Nanobody design against a DUF1330 domain-containing protein

The target was a DUF1330 domain-containing protein from Alphaproteobacteria.

Target sequence: MVVYVVGQARVNEADGFKKYSETVAGLAEKFGGKLIAAGSSEKKVVIEGEQFADGKVVIFQYPSMEAYQEYVASAKYQEGKAHRINSGSLDVCVIPSVD

Starting nanobody, numbered sequentially along the chain: QVQLQESGGGLVQAGGSLRLSCAASGNTDSLRFAGWYRQAPGKERELVASILPQGFTDYADSVKGRFTISRDNAKNTVYLQMNSLKPEDTAVYYCAAGRGDGPFLDLSDEKAYDYWGQGTQVTVSS

Computed backbone of the complex, before any changes:
Amino acid sequence: MVVYVVGQARVNEADGFKKYSETVAGLAEKFGGKLIAAGSSEKKVVIEGEQFADGKVVIFQYPSMEAYQEYVASAKYQEGKAHRINSGSLDVCVIPSVD
Amino acid sequence: QVQLQESGGGLVQAGGSLRLSCAASGNTDSLRFAGWYRQAPGKERELVASILPQGFTDYADSVKGRFTISRDNAKNTVYLQMNSLKPEDTAVYYCAAGRGDGPFLDLSDEKAYDYWGQGTQVTVSS
């Protein structure tokens, strides 16, 4: 069923992440991915703890784990990842909906 | 290969409204996100508002609640509706646009954008 993908990025070198962003532009949509939180929360407010102090957090919704796995396995996604791998970090986990 | 042209600037009294437009022409298929910047005399250029491909918007604190960024994809045009204008809003307003989806990019970093308009003057008199 629906899954949520939570990512936290820490950018050390902007050009790699820009190239990543360009390479994967529109790709998530082809696998049913939908951005549901990000951008508008640039001033992320940390309430407690240190793990979210310096990263940019986004949340996507996908129609299934399989859809997300196909997205990550796609050649275009892997090409994009190669552009960013040395420019910072991206921590990603996937959680199921409670329904 | 992409040109951005702002319009809609002018002189307005404090409390008034203006709507800025940014029309994109050329090879616009690659444009995914946009922003409005402004530069007052003697100050650095600053991000005012941005919009992501999915319609997510963000605003500088100084304009939140008064300004609205929006997009008409059929016209390849981005708008900035400016309400309750104050003299401190006086500046040259620039539109900018970039490739990529944007959620991990710092849209307050001018290097995120690939194309820039020439600017339109907004003057708010007291």

All structures and binding outcomes described here were computed predictions, not measurements.

The binder carrying D114E was predicted to underperform the starting design, which remained the incumbent. In the binder's CDR3, D114 had formed a salt bridge with target K18 while lying near the like-charged target E22. The longer glutamate lost the bridge but stayed close to E22, so it probably kept the repulsion without the compensating attraction. Binder A112 also lost its backbone hydrogen bond to K18.

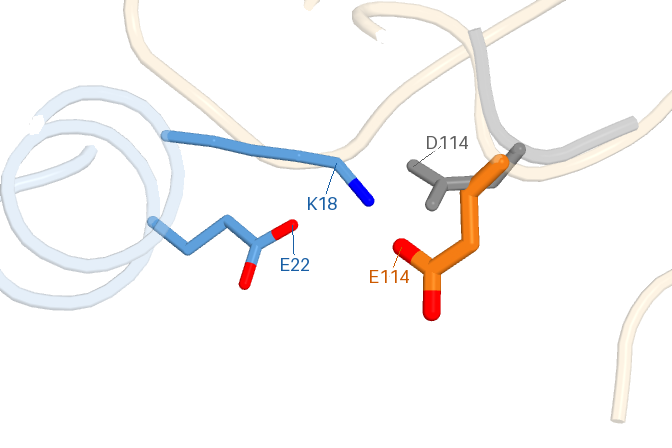
D114E is shown beside target K18 and E22, with the old side chain in gray, the new one in orange and target residues in blue. Here and below, any dashes link polar atoms that lie close in one sampled model; the text goes by what most predictions agree on, which may be fewer bonds.

For the G100R variant, the predicted result was a large loss relative to the incumbent. G100, in CDR3, had only grazed the target helix at S21, E22 and A25. With arginine there, the binder could not be placed reliably. Glycine may have been needed for its small size or its backbone freedom, but no dependable contacts were available to show this.

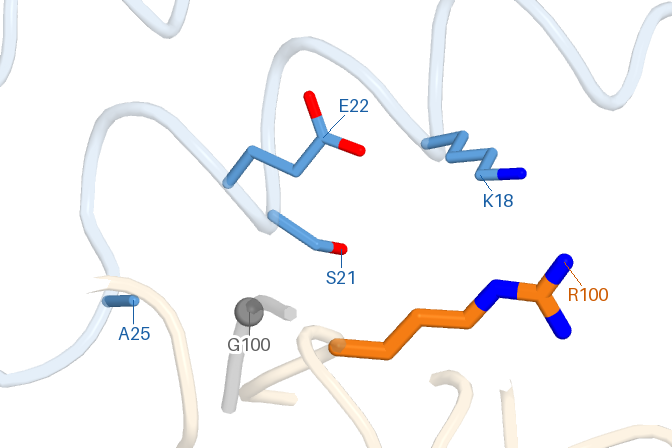
G100R is shown with target K18, S21, E22 and A25.

A112Y was an improvement for predicted binding and became the incumbent. This CDR3 alanine had offered target K18 a backbone hydrogen bond, whereas the tyrosine rested against both A14 and K18, plausibly because a broad ring could cover that nonpolar stretch of helix. The loop adjusted too: binder P103 reached target F60, binder K111 formed a salt bridge with target D15, and the hydrogen bonds to target S21 were rearranged.

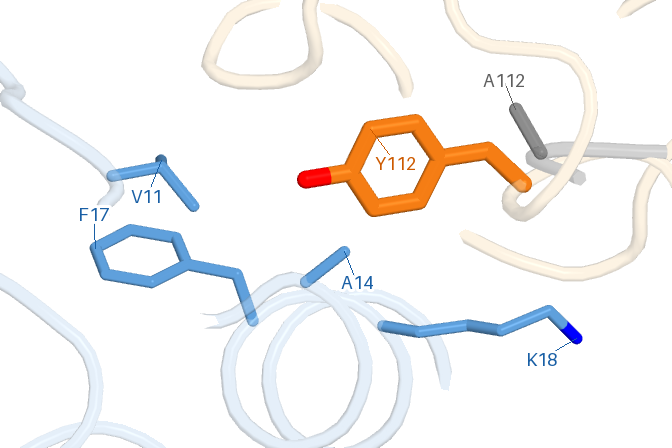
A112Y is shown with target V11, A14, F17 and K18.

The next edit was L105R, and the predicted verdict was a large loss. In CDR3, L105 had lain against target F17 and S21, with its backbone hydrogen-bonded to target K56. The arginine variant yielded no trustworthy complex. A positive charge was probably a poor substitute for leucine next to an aromatic ring and near a lysine.

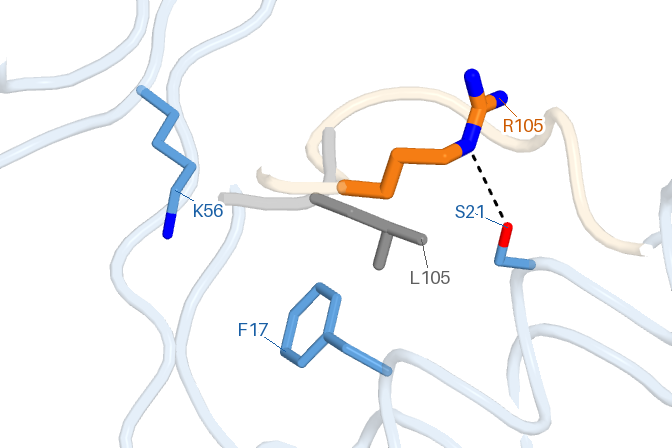
L105R is shown with target F17, S21 and K56.

The binder carrying F56H/P103W/K111R was predicted to outperform the incumbent and replaced it. In CDR2, H56 kept the phenylalanine's contact with target L35 and added a hydrogen bond to its backbone. In CDR3, W103 retained the proline's contact with target F60, gave up L35 and gained a backbone hydrogen bond to target K56, something proline cannot donate. R111 lost the lysine's salt bridge to target D15 and only brushed A14 and K18. Binder Q54 also engaged target E29, G33 and K34. Since the edits came together, none could be credited alone.

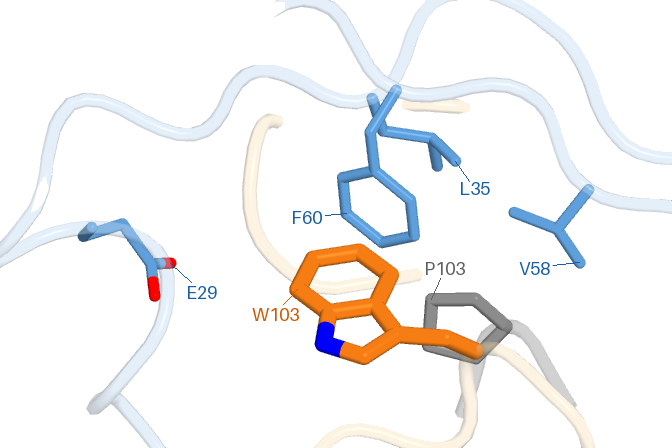
P103W is shown with target E29, L35, V58 and F60.

The F104L variant reached predicted parity with the incumbent and was not kept. F104, in CDR3, had sat against a hydrophobic patch on the target's strands, formed by G7, A9, V58, F60 and L90. Leucine held on to A9, V58 and L90, and touched Y20 in place of G7 and F60. This suggested that a sufficiently long aliphatic side chain could stand in for the ring.

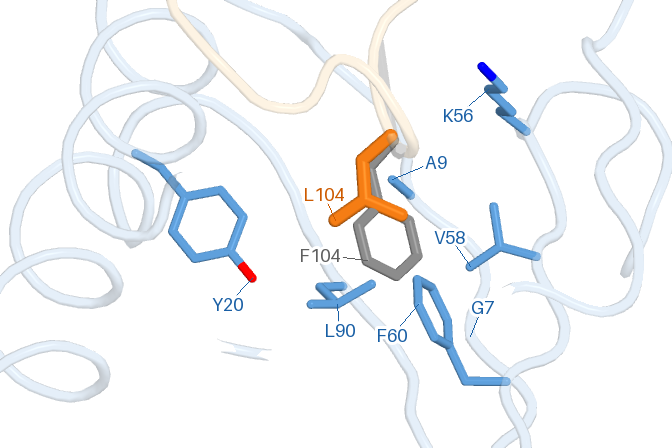
F104L is shown with target G7, A9, Y20, V58, F60 and L90.

L52M was a neutral change for predicted binding, and the incumbent stood. The CDR2 leucine had leaned on target L35, while methionine made only glancing contact with L35, A38 and K56. Loosening that contact had no clear cost, so it probably contributed little.

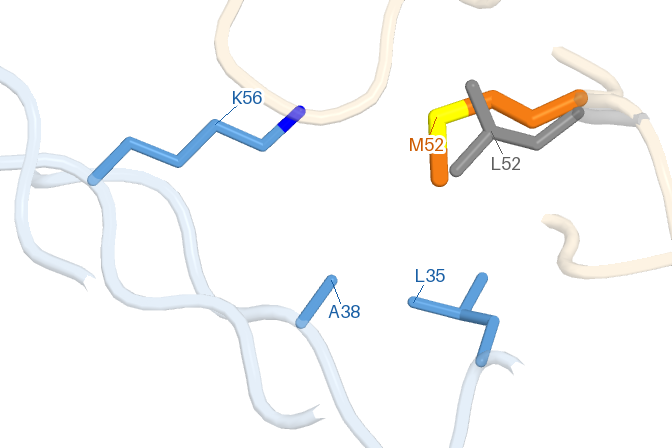
L52M is shown with target L35, A38 and K56.

For D114N, the predicted verdict was a gain, and the variant became the incumbent. Asparagine gave up the aspartate's salt bridge to target K18, but turned an unfavorable approach to target E22 into a hydrogen bond. Binder R111 gained a backbone hydrogen bond to K18, binder W103 met target E29, and binder R99 no longer crowded the like-charged K18. Together with D114E, this suggested that avoiding a negative charge beside E22 mattered more than pairing with K18.

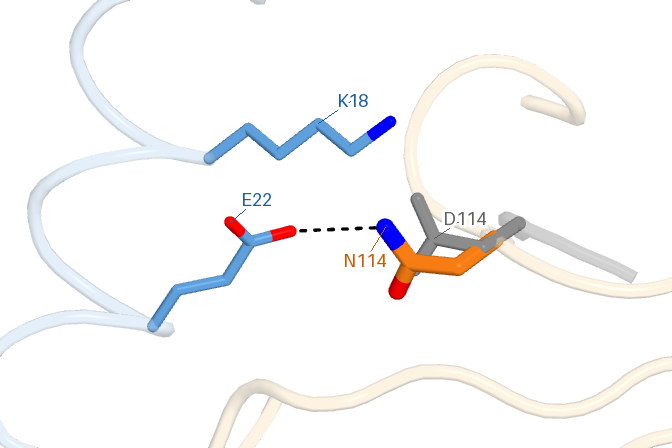
D114N is shown with target K18 and E22.

The binder carrying Y112I was predicted to fall far short of the incumbent. Where tyrosine had covered target A14 and K18, isoleucine scarcely reached K18. Further along the loop, binder D101 lost its backbone bond with target S21, and binder W103 lost contact with target E29. Hydrophobicity alone did not seem sufficient at position 112, where the ring's reach and flat shape probably helped seat CDR3.

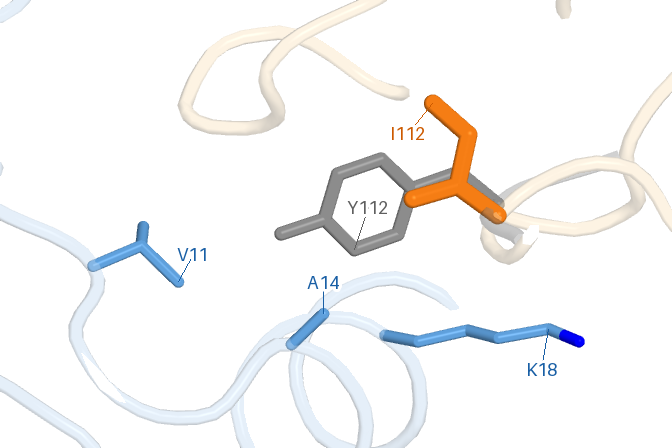
Y112I is shown with target V11, A14 and K18.

For the G100L variant, the predicted result was a large loss. Leucine pressed against target K18, S21 and E22, where glycine had made little contact with the helix. However, binder Q54 lost its hydrogen bonds to target E29 and the G33 backbone. The added bulk may have shifted the binder, gaining local contact at the expense of the CDR2 side of the interface.

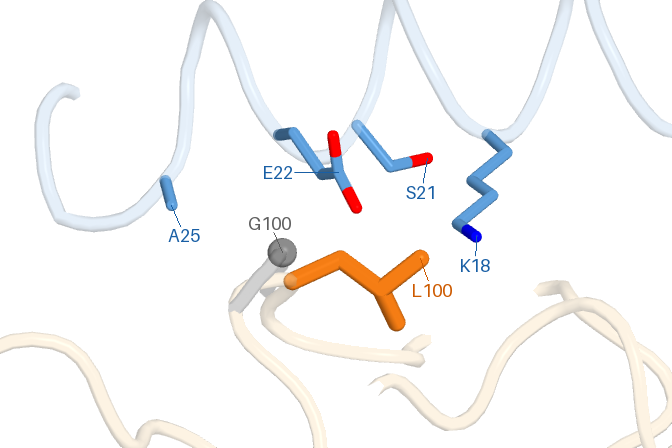
G100L is shown with target K18, S21, E22 and A25.

D58E made no clear difference to predicted binding and was not carried forward. The CDR2 glutamate kept the aspartate's contact with target K43 and added hydrogen bonds to the side chain and backbone of target S40. Binder H56 and G102 also gained hydrogen bonds, to target A38 and K56 respectively. The contacts did not explain why these additions brought no benefit.

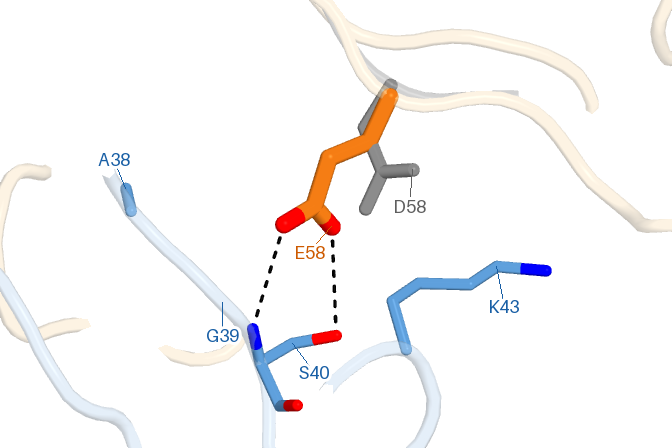
D58E is shown with target A38, G39, S40 and K43.

Next came R99Y/W103V/N114R, and the predicted verdict was a large loss. Binder Y99 still touched target E22 but lacked the arginine's salt bridge. V103 kept the contacts with target V58 and F60 and the backbone bond to K56, while exchanging E29 for L35. R114 replaced the asparagine's hydrogen bond to E22 with a salt bridge, but brought a positive charge near target K18. The smaller residue at 103 and the new repulsion were both plausible causes, and this variant could not separate them.

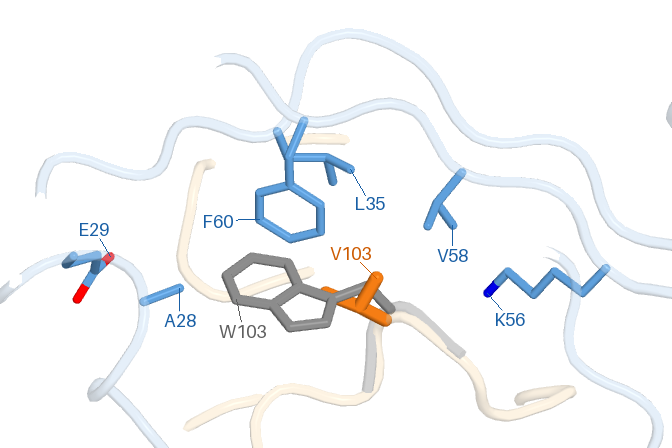
W103V is shown with target A28, E29, L35, K56, V58 and F60.

The binder carrying W103Y was predicted to outperform the incumbent and took its place. Tryptophan had lain against target E29, V58 and F60. Tyrosine gave up V58, contacted L35 and F60, kept the backbone bond to target K56 and formed a hydrogen bond with E29. Binder H56 also regained its bond to the L35 backbone. A ring tipped with a hydroxyl appeared well suited to a hydrophobic site with an acidic rim.

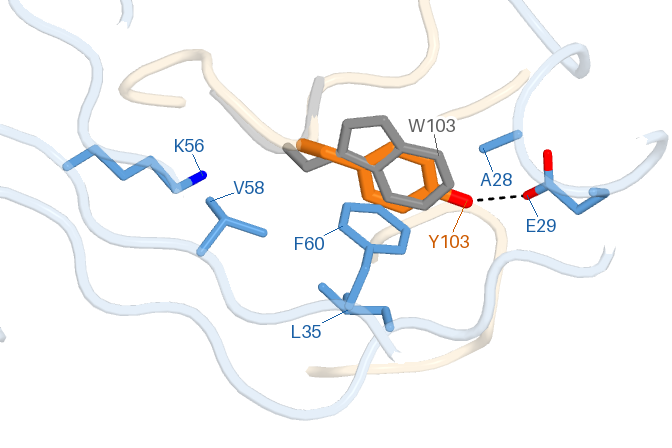
W103Y is shown with target A28, E29, L35, K56, V58 and F60.

The G100V variant gave a large predicted loss relative to the incumbent. Valine made firmer contact with target S21 and E22 than glycine had, but binder D101 lost its backbone bond with S21, binder R99 drew back from E22, and binder Q54 lost its hydrogen bond to target E29. As with leucine and arginine, a side chain here seemed incompatible with the loop's close approach to the helix.

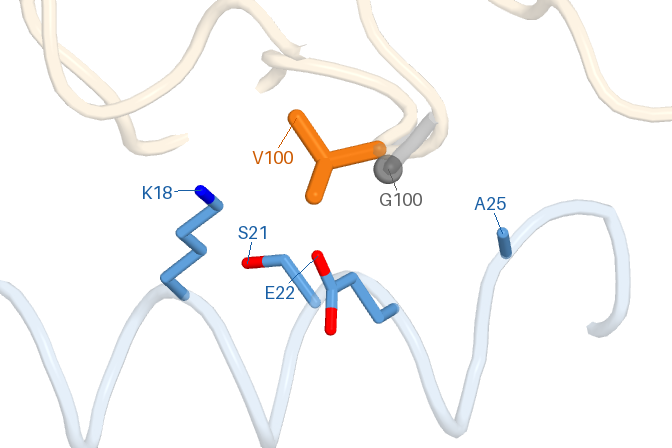
G100V is shown with target K18, S21, E22 and A25.

R111H was neutral for predicted binding, leaving arginine in the incumbent. Histidine reproduced both the contact with target A14 and the backbone hydrogen bond to target K18. Neither interaction required a positive side chain, which probably explained the tolerance.

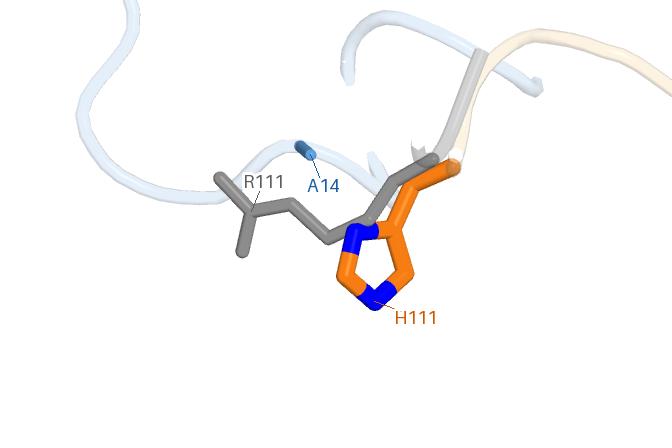
R111H is shown with target A14.

For H56I, the predicted verdict was a loss. Isoleucine at this CDR2 position still rested on target L35, but its nonpolar side chain could not make the histidine's hydrogen bond to the L35 backbone. This single edit suggested that the polar contact with the target strand was worth keeping.

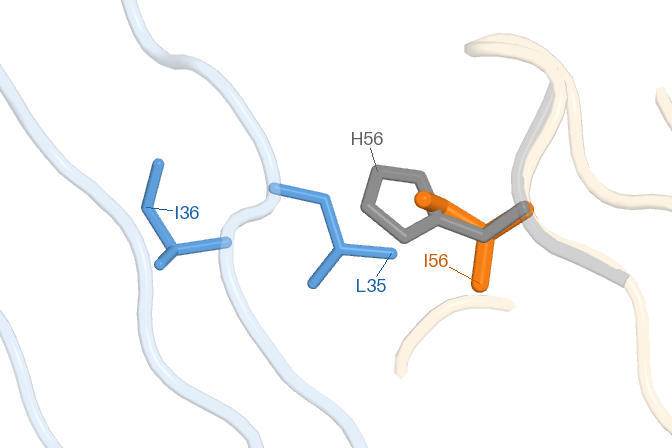
H56I is shown with target L35 and I36.

The binder carrying F104V was predicted to bind far less well than the incumbent. Phenylalanine had covered target G7, A9, V58 and L90, and with valine the modelled complex became too uncertain to interpret. Given that leucine had been tolerated, the shorter, beta-branched valine probably could not reach far enough into this patch.

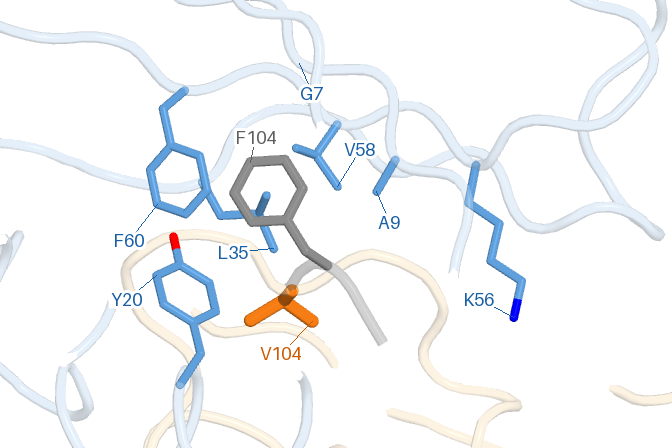
F104V is shown with target G7, A9, Y20, V58 and F60.

For the H56W/G100Y/Y112E variant, the predicted result was a large loss, with no reliable binding arrangement. The edits removed the histidine that bonded to target L35, the glycine beside target S21 and E22, and the tyrosine that covered target A14 and K18. Other substitutions at each of these positions had already been costly on their own, so the loss could not be assigned to any one edit.

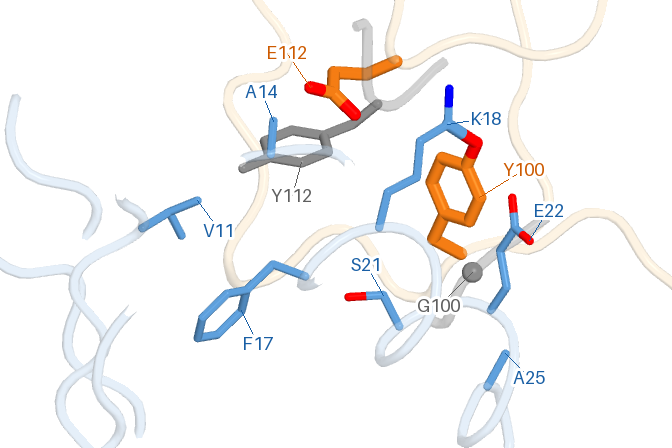
G100Y and Y112E are shown with target V11, A14, F17, K18, S21, E22 and A25.

R99V was a neutral change for predicted binding and was not adopted. Valine at this CDR3 position stayed in contact with target E22 without the arginine's salt bridge. That bridge therefore appeared dispensable, at least with binder N114 present as a partner for E22.

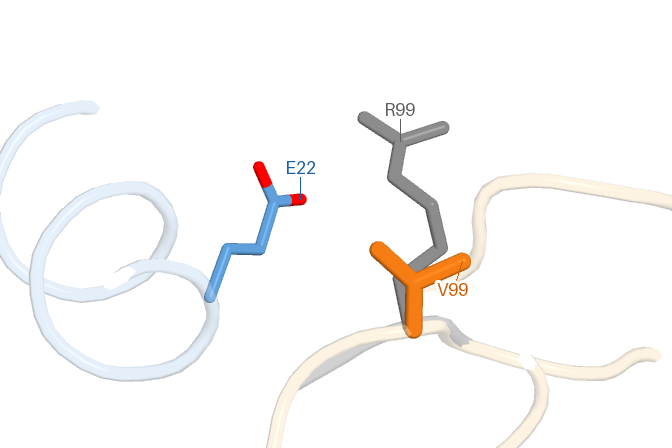
R99V is shown with target E22.

The best design overall was the W103Y variant, which differed from the start by F56H/P103Y/K111R/A112Y/D114N. It was predicted to bind far better than the starting nanobody, and its interface was modelled with confidence.

Final sequence: QVQLQESGGGLVQAGGSLRLSCAASGNTDSLRFAGWYRQAPGKERELVASILPQGHTDYADSVKGRFTISRDNAKNTVYLQMNSLKPEDTAVYYCAAGRGDGYFLDLSDERYYNYWGQGTQVTVSS

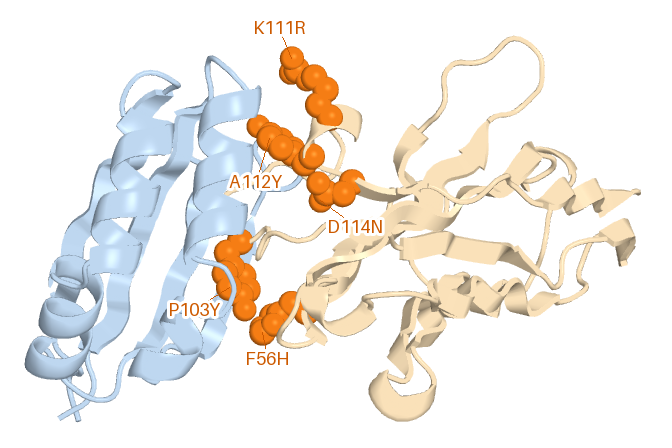
The whole final complex is shown with the target in pale blue, the binder in pale orange and the side chains that differ from the start as orange spheres.

Against this target, the predictions favored a CDR3 that placed hydrophobic side chains on the strands while running close along the helix. Binder position 104 needed phenylalanine or leucine to reach target A9, V58 and L90. Tyrosine did best at 103, contacting target L35 and F60 and hydrogen-bonding to E29. Leucine at 105 suited target F17 and S21, and the backbones of both 103 and 105 bonded to target K56. Along the helix, the predictions favored glycine at 100, tyrosine at 112 over target A14 and K18, and a neutral asparagine at 114 facing target E22.

In CDR2, histidine at 56 was favored over isoleucine, probably for its bond to the target L35 backbone. Binder Q54 also engaged that strand, and binder R32 and D61 formed salt bridges with target E29 and K43, although these positions were never edited. Binder positions 52, 58, 99 and 111 accepted the single substitutions tried with no clear predicted gain or loss.

The predictions argued against adding a side chain at 100, valine at 104, arginine at 105, isoleucine at 112 and an acidic residue at 114. Extra local contacts did not reliably improve predicted binding, and the large losses with interpretable structures all came with lost contacts elsewhere in the interface.